Designing a minibinder for a sunflower heavy metal-associated domain

The target is a heavy metal-associated domain superfamily protein from Helianthus annuus.

Target sequence: MLQKKIVINIQTNCEKCRTEAMKAAAKALGVNSVEVQGEDKKRMVVIGEGVDAAALTKLVRKKIKNASLEMVQQL

Starting binder: NLLEKIRSETEKFGFTQVSLGYPEEKKNRFYFLFFIKELKDGSIARIVFIATIPKDDITPIEVEAVAQAATEKDLKKVEKVAEEVLSKL

This is the structural model for those sequences.
């Protein structure tokens, strides 16, 4: 199965909101890893198989309402 | 340690750990342990364990598990594996 890399912008200073967003992403179907990257920790990087990027972004928005899909890359 | 125990117990059921994750900001004090197993029909069973380490020294570490599988029958089996692992922590 082919893995995808999904990058979601998470522009928040709320540490709890970021934590809850990471936990929500970790529970999404097909996810194999969740990281926060960048010098300002504004990017959530998700790798998985069969992950629905739009559905994932909606889950993250429930915790960080301005979250937006930045990139989807087939690995 | 707890992470090693989770790994060893889960591997007994044929799962393989694919990642260990934690927030870059250690203030959150939690870890993700992702496991997968390819079933005979080619589908993938998954378990993610989420370990939350409280800030105080009094509250015990909380471990939560979420299972995934393509069919309800397989999901119930994977949920039982997750429950068995949790029971041994």
């Amino acid at each position: 199965m082919l893995q995808k890399k999904i990058v979601i912008n998470i522009q928040t200073n709320c540490e709890k909101c970021r934590t809850e967003a990471m936990k929500a992403a970790a529970k999404a179907l097909g996810v194999n890893s969740v990281e926060v990257q960048g010098e300002d920790k504004k990017r959530m990087v998700v790798i998985g198989e069969g992950v629905d990027a739009a559905a994932l972004t909606k889950l993250v928005r429930k915790k960080i309402k301005n979250a937006s899909l930045e990139m989807v890359q087939q690995l | 340690n707890l992470l090693e125990k989770i790994r060893s117990e889960t591997e007994k059921f044929g799962f393989t750990q694919v990642s260990l994750g934690y927030p870059e900001e250690k203030k959150n004090r939690f870890y993700f342990l992702f496991f997968i197993k390819e079933l005979k029909d080619g589908s993938i069973a998954r378990i993610v364990f989420i370990a939350t380490i409280p800030k105080d020294d009094i509250t015990p570490i909380e471990v939560e598990a979420v299972a995934q599988a393509a069919t309800e029958k397989d999901l119930k089996k994977v949920e039982k594996v997750a429950e068995e692992v949790l029971s041994k922590l």

All structures and binding changes described here are predictions of a computational model, not observations.

The first round makes F34I in the binder's second strand, which the calculation strongly disfavors. Phe34 lies against target Ala26, Val31, Asn32 and Ser33, whereas isoleucine reaches only Val31 and Asn32. The broad ring seems to cover a surface that a shorter, branched side chain cannot. The starting binder remains the working design.

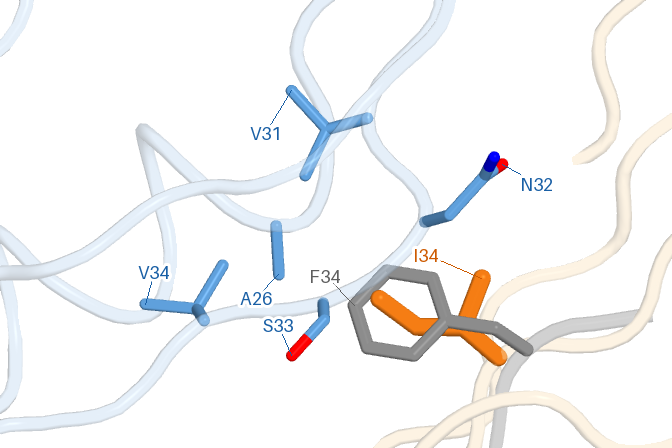
F34I beside target Ala26 and Val31 to Val34, with the old side chain gray, the new one orange and target residues blue. In every panel, a dashed line is a polar contact in that particular model; the text follows the consensus of the predictions, so the two can differ.

R46E, in the third strand, underperforms badly in silico. Arg46 rests on target Gly30, hydrogen-bonds to Asn32 and forms a salt bridge with Glu49. The glutamate variant yields no reliable model of the complex, so its contacts cannot be read. Placing a negative charge near target Glu49 is a plausible cause, and Arg46 stays.

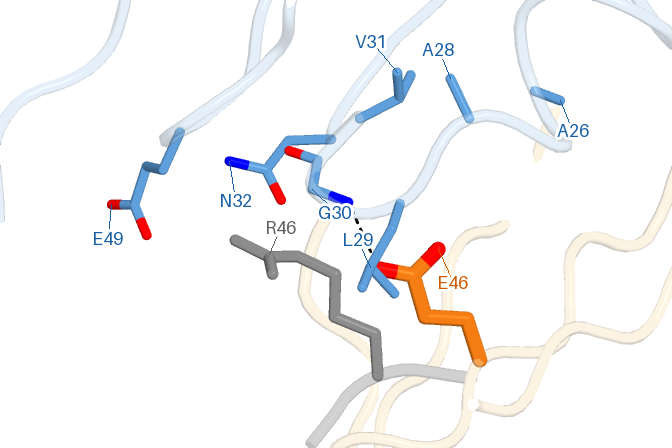
R46E with target Gly30, Asn32 and Glu49.

V18K, in the first strand, makes no appreciable difference to the calculation. Lysine touches target Asn32 just as valine does, suggesting that this contact does not depend on a small hydrophobic residue. The working design keeps Val18.

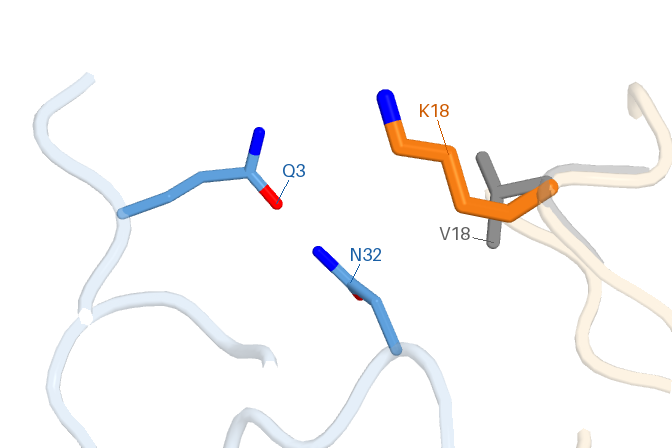
V18K with target Gln3 and Asn32.

The substitution R46K is heavily disfavored by the calculation. Lysine preserves the positive charge but trades arginine's contacts with target Gly30, Asn32 and Glu49 for a hydrogen bond to the Val31 backbone. Charge alone is evidently not enough. Arginine's longer reach and flat guanidinium group, which donates hydrogen bonds in several directions, probably explain why it is worth keeping.

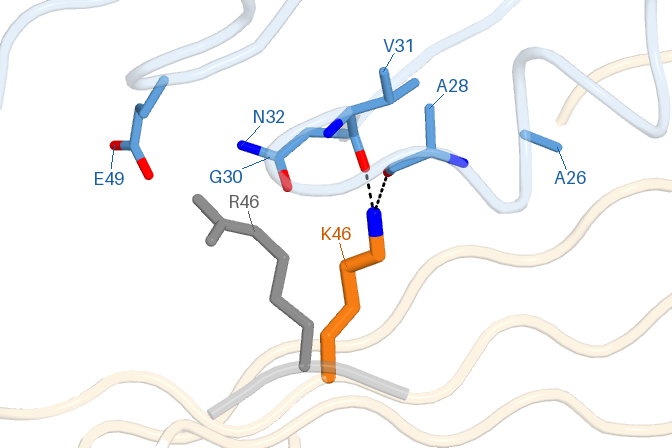
R46K with target Gly30, Val31, Asn32 and Glu49.

K26S, in the loop after the binder's first strand, outperforms the working design in silico. Lys26 has no persistent partner, while Ser26 hydrogen-bonds to target Glu15 through both backbone and side chain. A short hydroxyl side chain may hold this acid more precisely than a long, mobile lysine can. Ser26 enters the working design.

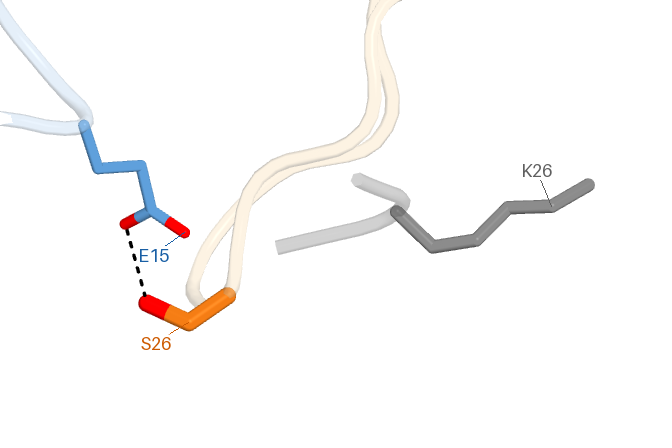
K26S with target Glu15, the old binder superimposed on the new pose.

Next door, E25D is favored by the calculation. Glu25 leans on target Glu15, and Asp25 keeps that contact while also touching and hydrogen-bonding to Thr19. Removing one methylene appears to position the carboxylate well for the threonine hydroxyl, despite the like charge of Glu15 nearby. Asp25 is carried forward with Ser26.

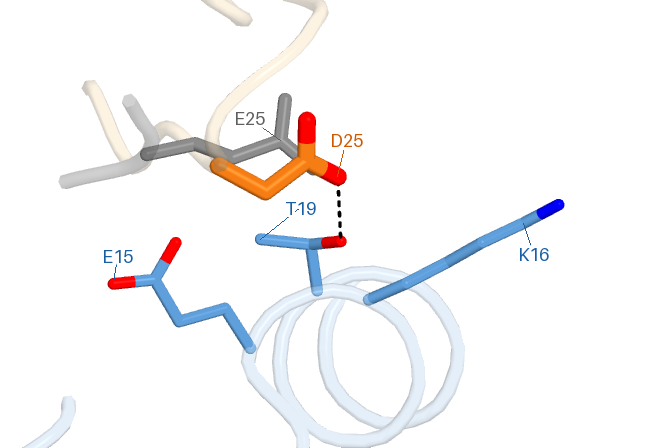
E25D with target Glu15, Lys16 and Thr19.

V48K, in the third strand, underperforms by a wide margin in silico. Val48 makes a nonpolar contact with target Ala26, while lysine hydrogen-bonds to the backbone of Ala26, Ala28 and Val31. New hydrogen bonds need not mean a better design: fitting a long, charged side chain here may cost more in crowding and lost hydration than the bonds repay. Val48 is retained.

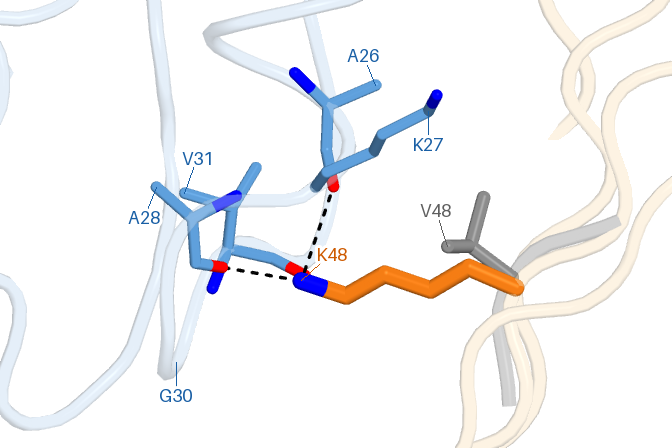
V48K with target Ala26, Ala28 and Val31.

The calculation disfavors F30N, in the second strand. Phe30 lies on Thr19 and Lys23 of the target helix, which the smaller, polar asparagine only grazes. Binder Asp25 also loses its hold on Thr19, so the cost may reflect both the missing ring and that indirect loss. The working design is unchanged.

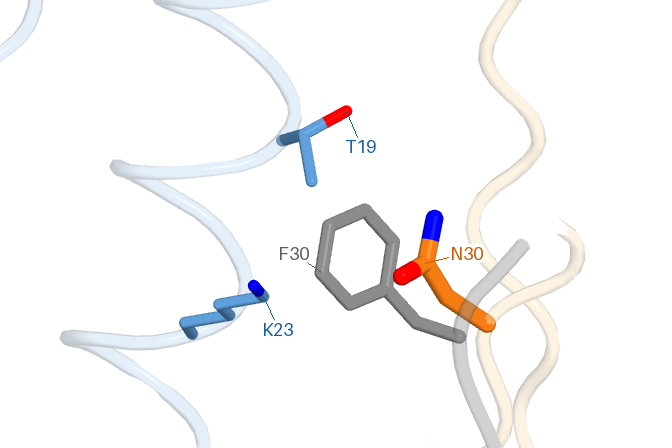
F30N with target Thr19 and Lys23.

The paired substitution P23L/F30N outperforms the working design in silico. Pro23 touches only target Met22, but Leu23 spreads across Arg18, Thr19, Met22, Val36 and Lys41, a patch made of hydrophobic side chains and the nonpolar portions of polar ones. Asn30 again makes little contact, though this time binder Asp25 keeps its hydrogen bond to Thr19. Because F30N alone is disfavored, the gain most likely comes from leucine, although P23L is not tested by itself. Both substitutions join the working design.

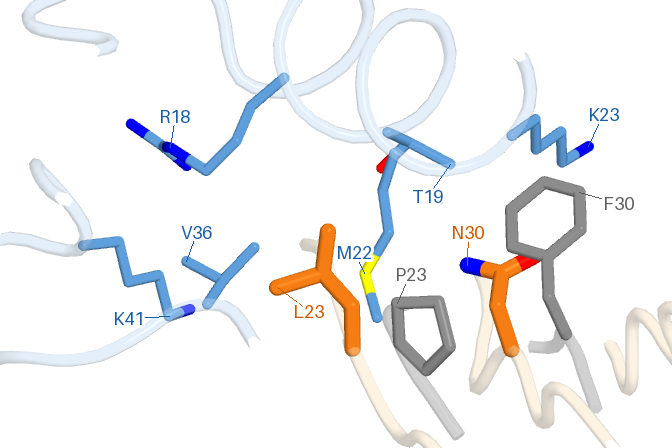
P23L/F30N with target Arg18, Thr19, Met22, Lys23, Val36 and Lys41.

S19A, in the first strand, is neutral in the calculation. Ser19 hydrogen-bonds to the backbone of target Asn32 and touches Ser33, and alanine keeps only the Ser33 contact. Binder Phe34 also slips off target Val31. Neither loss seems to matter much, but with nothing gained, Ser19 stays.

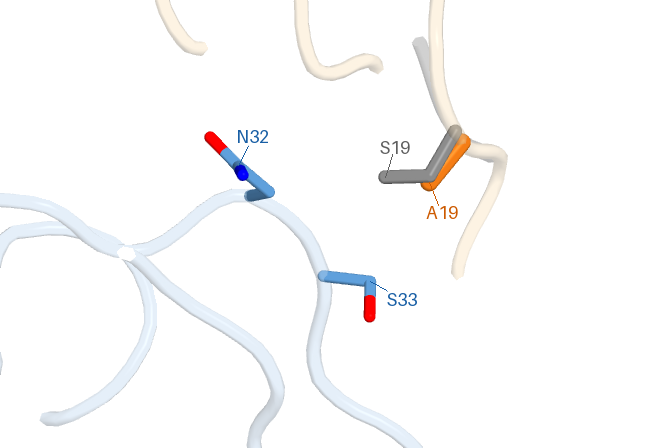
S19A with target Asn32 and Ser33.

V48A performs about as well as the working design in silico. Alanine scarcely reaches target Ala26, and binder Gln68 loses its hydrogen bond to the target's Lys27 backbone. Since shrinking the side chain is tolerated, the earlier lysine result probably reflects added bulk or charge more than lost valine packing. Valine remains.

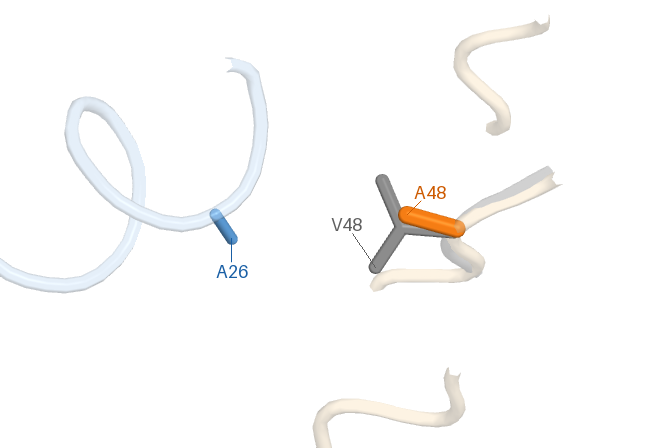
V48A with target Ala26.

V66E, in the fourth strand, is neither favored nor disfavored by the calculation. Glutamate lies against target Lys27 as valine does, without forming a salt bridge to it. Elsewhere, binder Glu64 gains a salt bridge with target Lys23, while binder Ile50 loses touch with Lys27. An opposite charge nearby is no guarantee of improvement, and Val66 is kept.

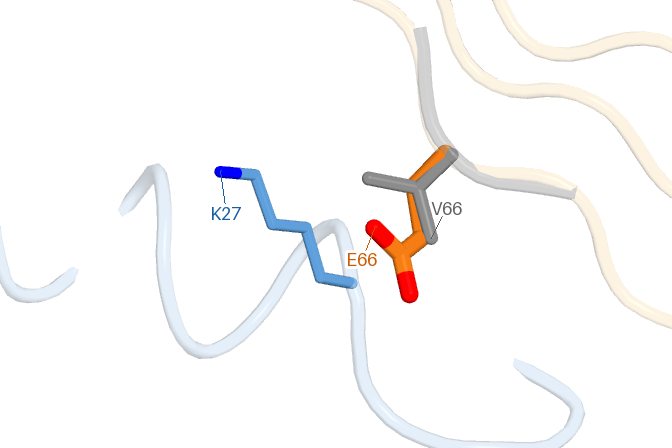
V66E with target Lys27.

L23R underperforms in silico. Arginine still touches target Arg18, Thr19 and Met22, but it gives up leucine's packing on Val36 and Lys41 and brings a positive charge close to Arg18 and Lys41. Binder Ser26 also loses its side-chain hydrogen bond to target Glu15. Repulsion and poorer hydrophobic fit are the likely costs, so Leu23 stays.

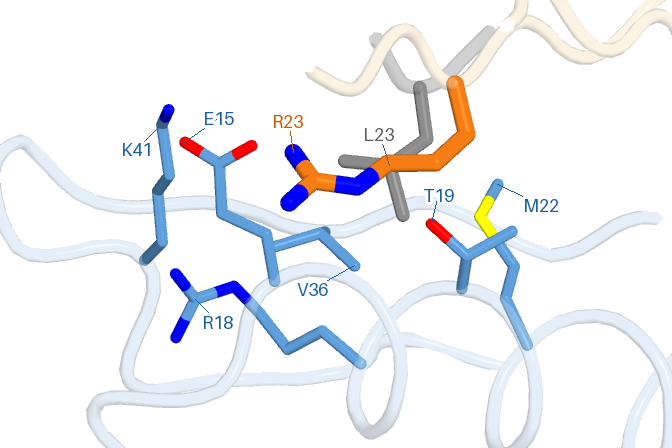
L23R with target Arg18, Thr19, Met22, Val36 and Lys41.

With V66A, the calculation shows essentially no change. Even alanine reaches target Lys27, and binder Glu64 and Ile50 shift their contacts as they do with V66E. Position 66 appears fairly indifferent to the sizes and charges tried, and the working design keeps valine.

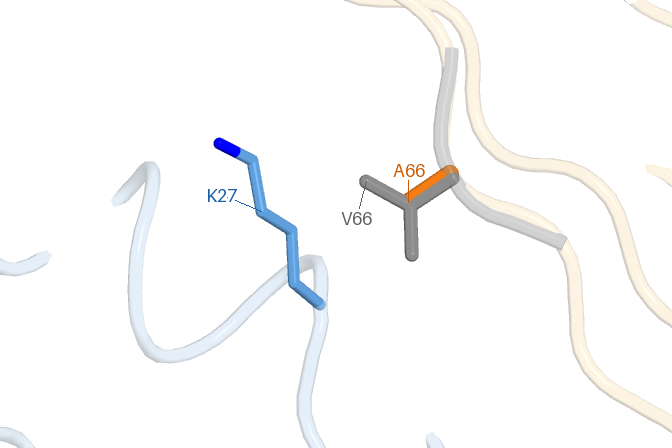
V66A with target Lys27.

S19P is disfavored by the calculation. Proline loses serine's hydrogen bond to target Asn32 and only brushes Ser33. Alanine gives up the same bond harmlessly, so proline itself is the more likely problem: it has no backbone NH, and its ring restricts the backbone in ways that suit a strand poorly. Ser19 is retained.

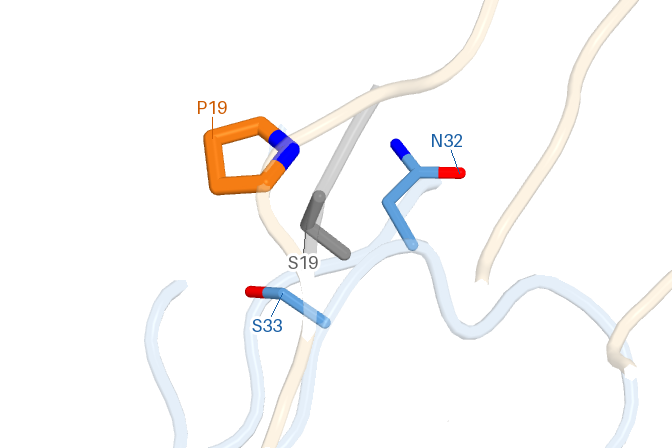
S19P with target Asn32 and Ser33.

D25S/F34V underperforms the working design in silico. Ser25 still touches target Glu15 and removes the like-charge pairing, but loses the hydrogen bond to Thr19. Val34 reaches only target Asn32, where Phe34 spans Ala26 and Val31 through Val34. The two effects cannot be separated, although the F34I result makes loss of the ring a reasonable suspect. Neither substitution is adopted.

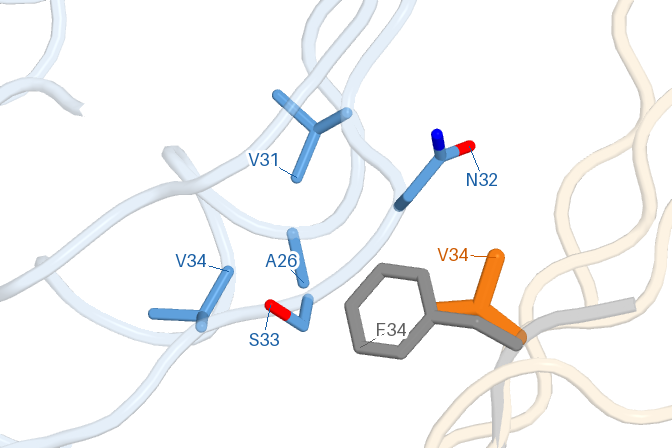
F34V with target Ala26 and Val31 to Val34.

The best design overall carries P23L/E25D/K26S/F30N. It far outperforms the starting binder in silico, and its interface is predicted with confidence.

Final binder: NLLEKIRSETEKFGFTQVSLGYLEDSKNRNYFLFFIKELKDGSIARIVFIATIPKDDITPIEVEAVAQAATEKDLKKVEKVAEEVLSKL

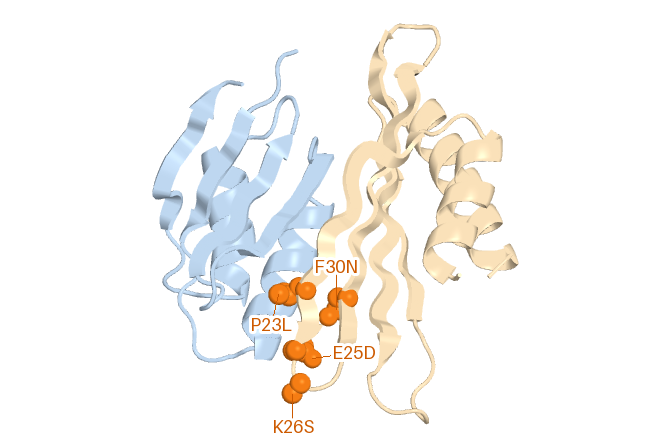
The final complex, with the target pale blue, the binder pale orange and side chains that differ from the start shown as orange spheres.

For this target, the predictions favor an aromatic ring at binder position 34, covering target Ala26 and Val31 through Val34, and arginine at 46, engaging target Gly30, Asn32 and Glu49. They also favor a hydrophobic leucine at 23 for the patch around target Met22 and Val36, and short polar residues at 25 and 26, with aspartate bonding to target Thr19 and serine to Glu15. Binder Phe32, Ile50, Glu64 and Gln68 add contacts from target Met22 to Gly30, but their importance is untested. Asn30 comes along with Leu23 and shows no benefit of its own.

Binder positions 18 and 66 tolerate the replacements tried, and 19 and 48 accept alanine. The predictions argue against isoleucine and probably valine at 34, lysine or glutamate at 46, lysine at 48, proline at 19, and arginine at 23, where it faces the target's own positive charges.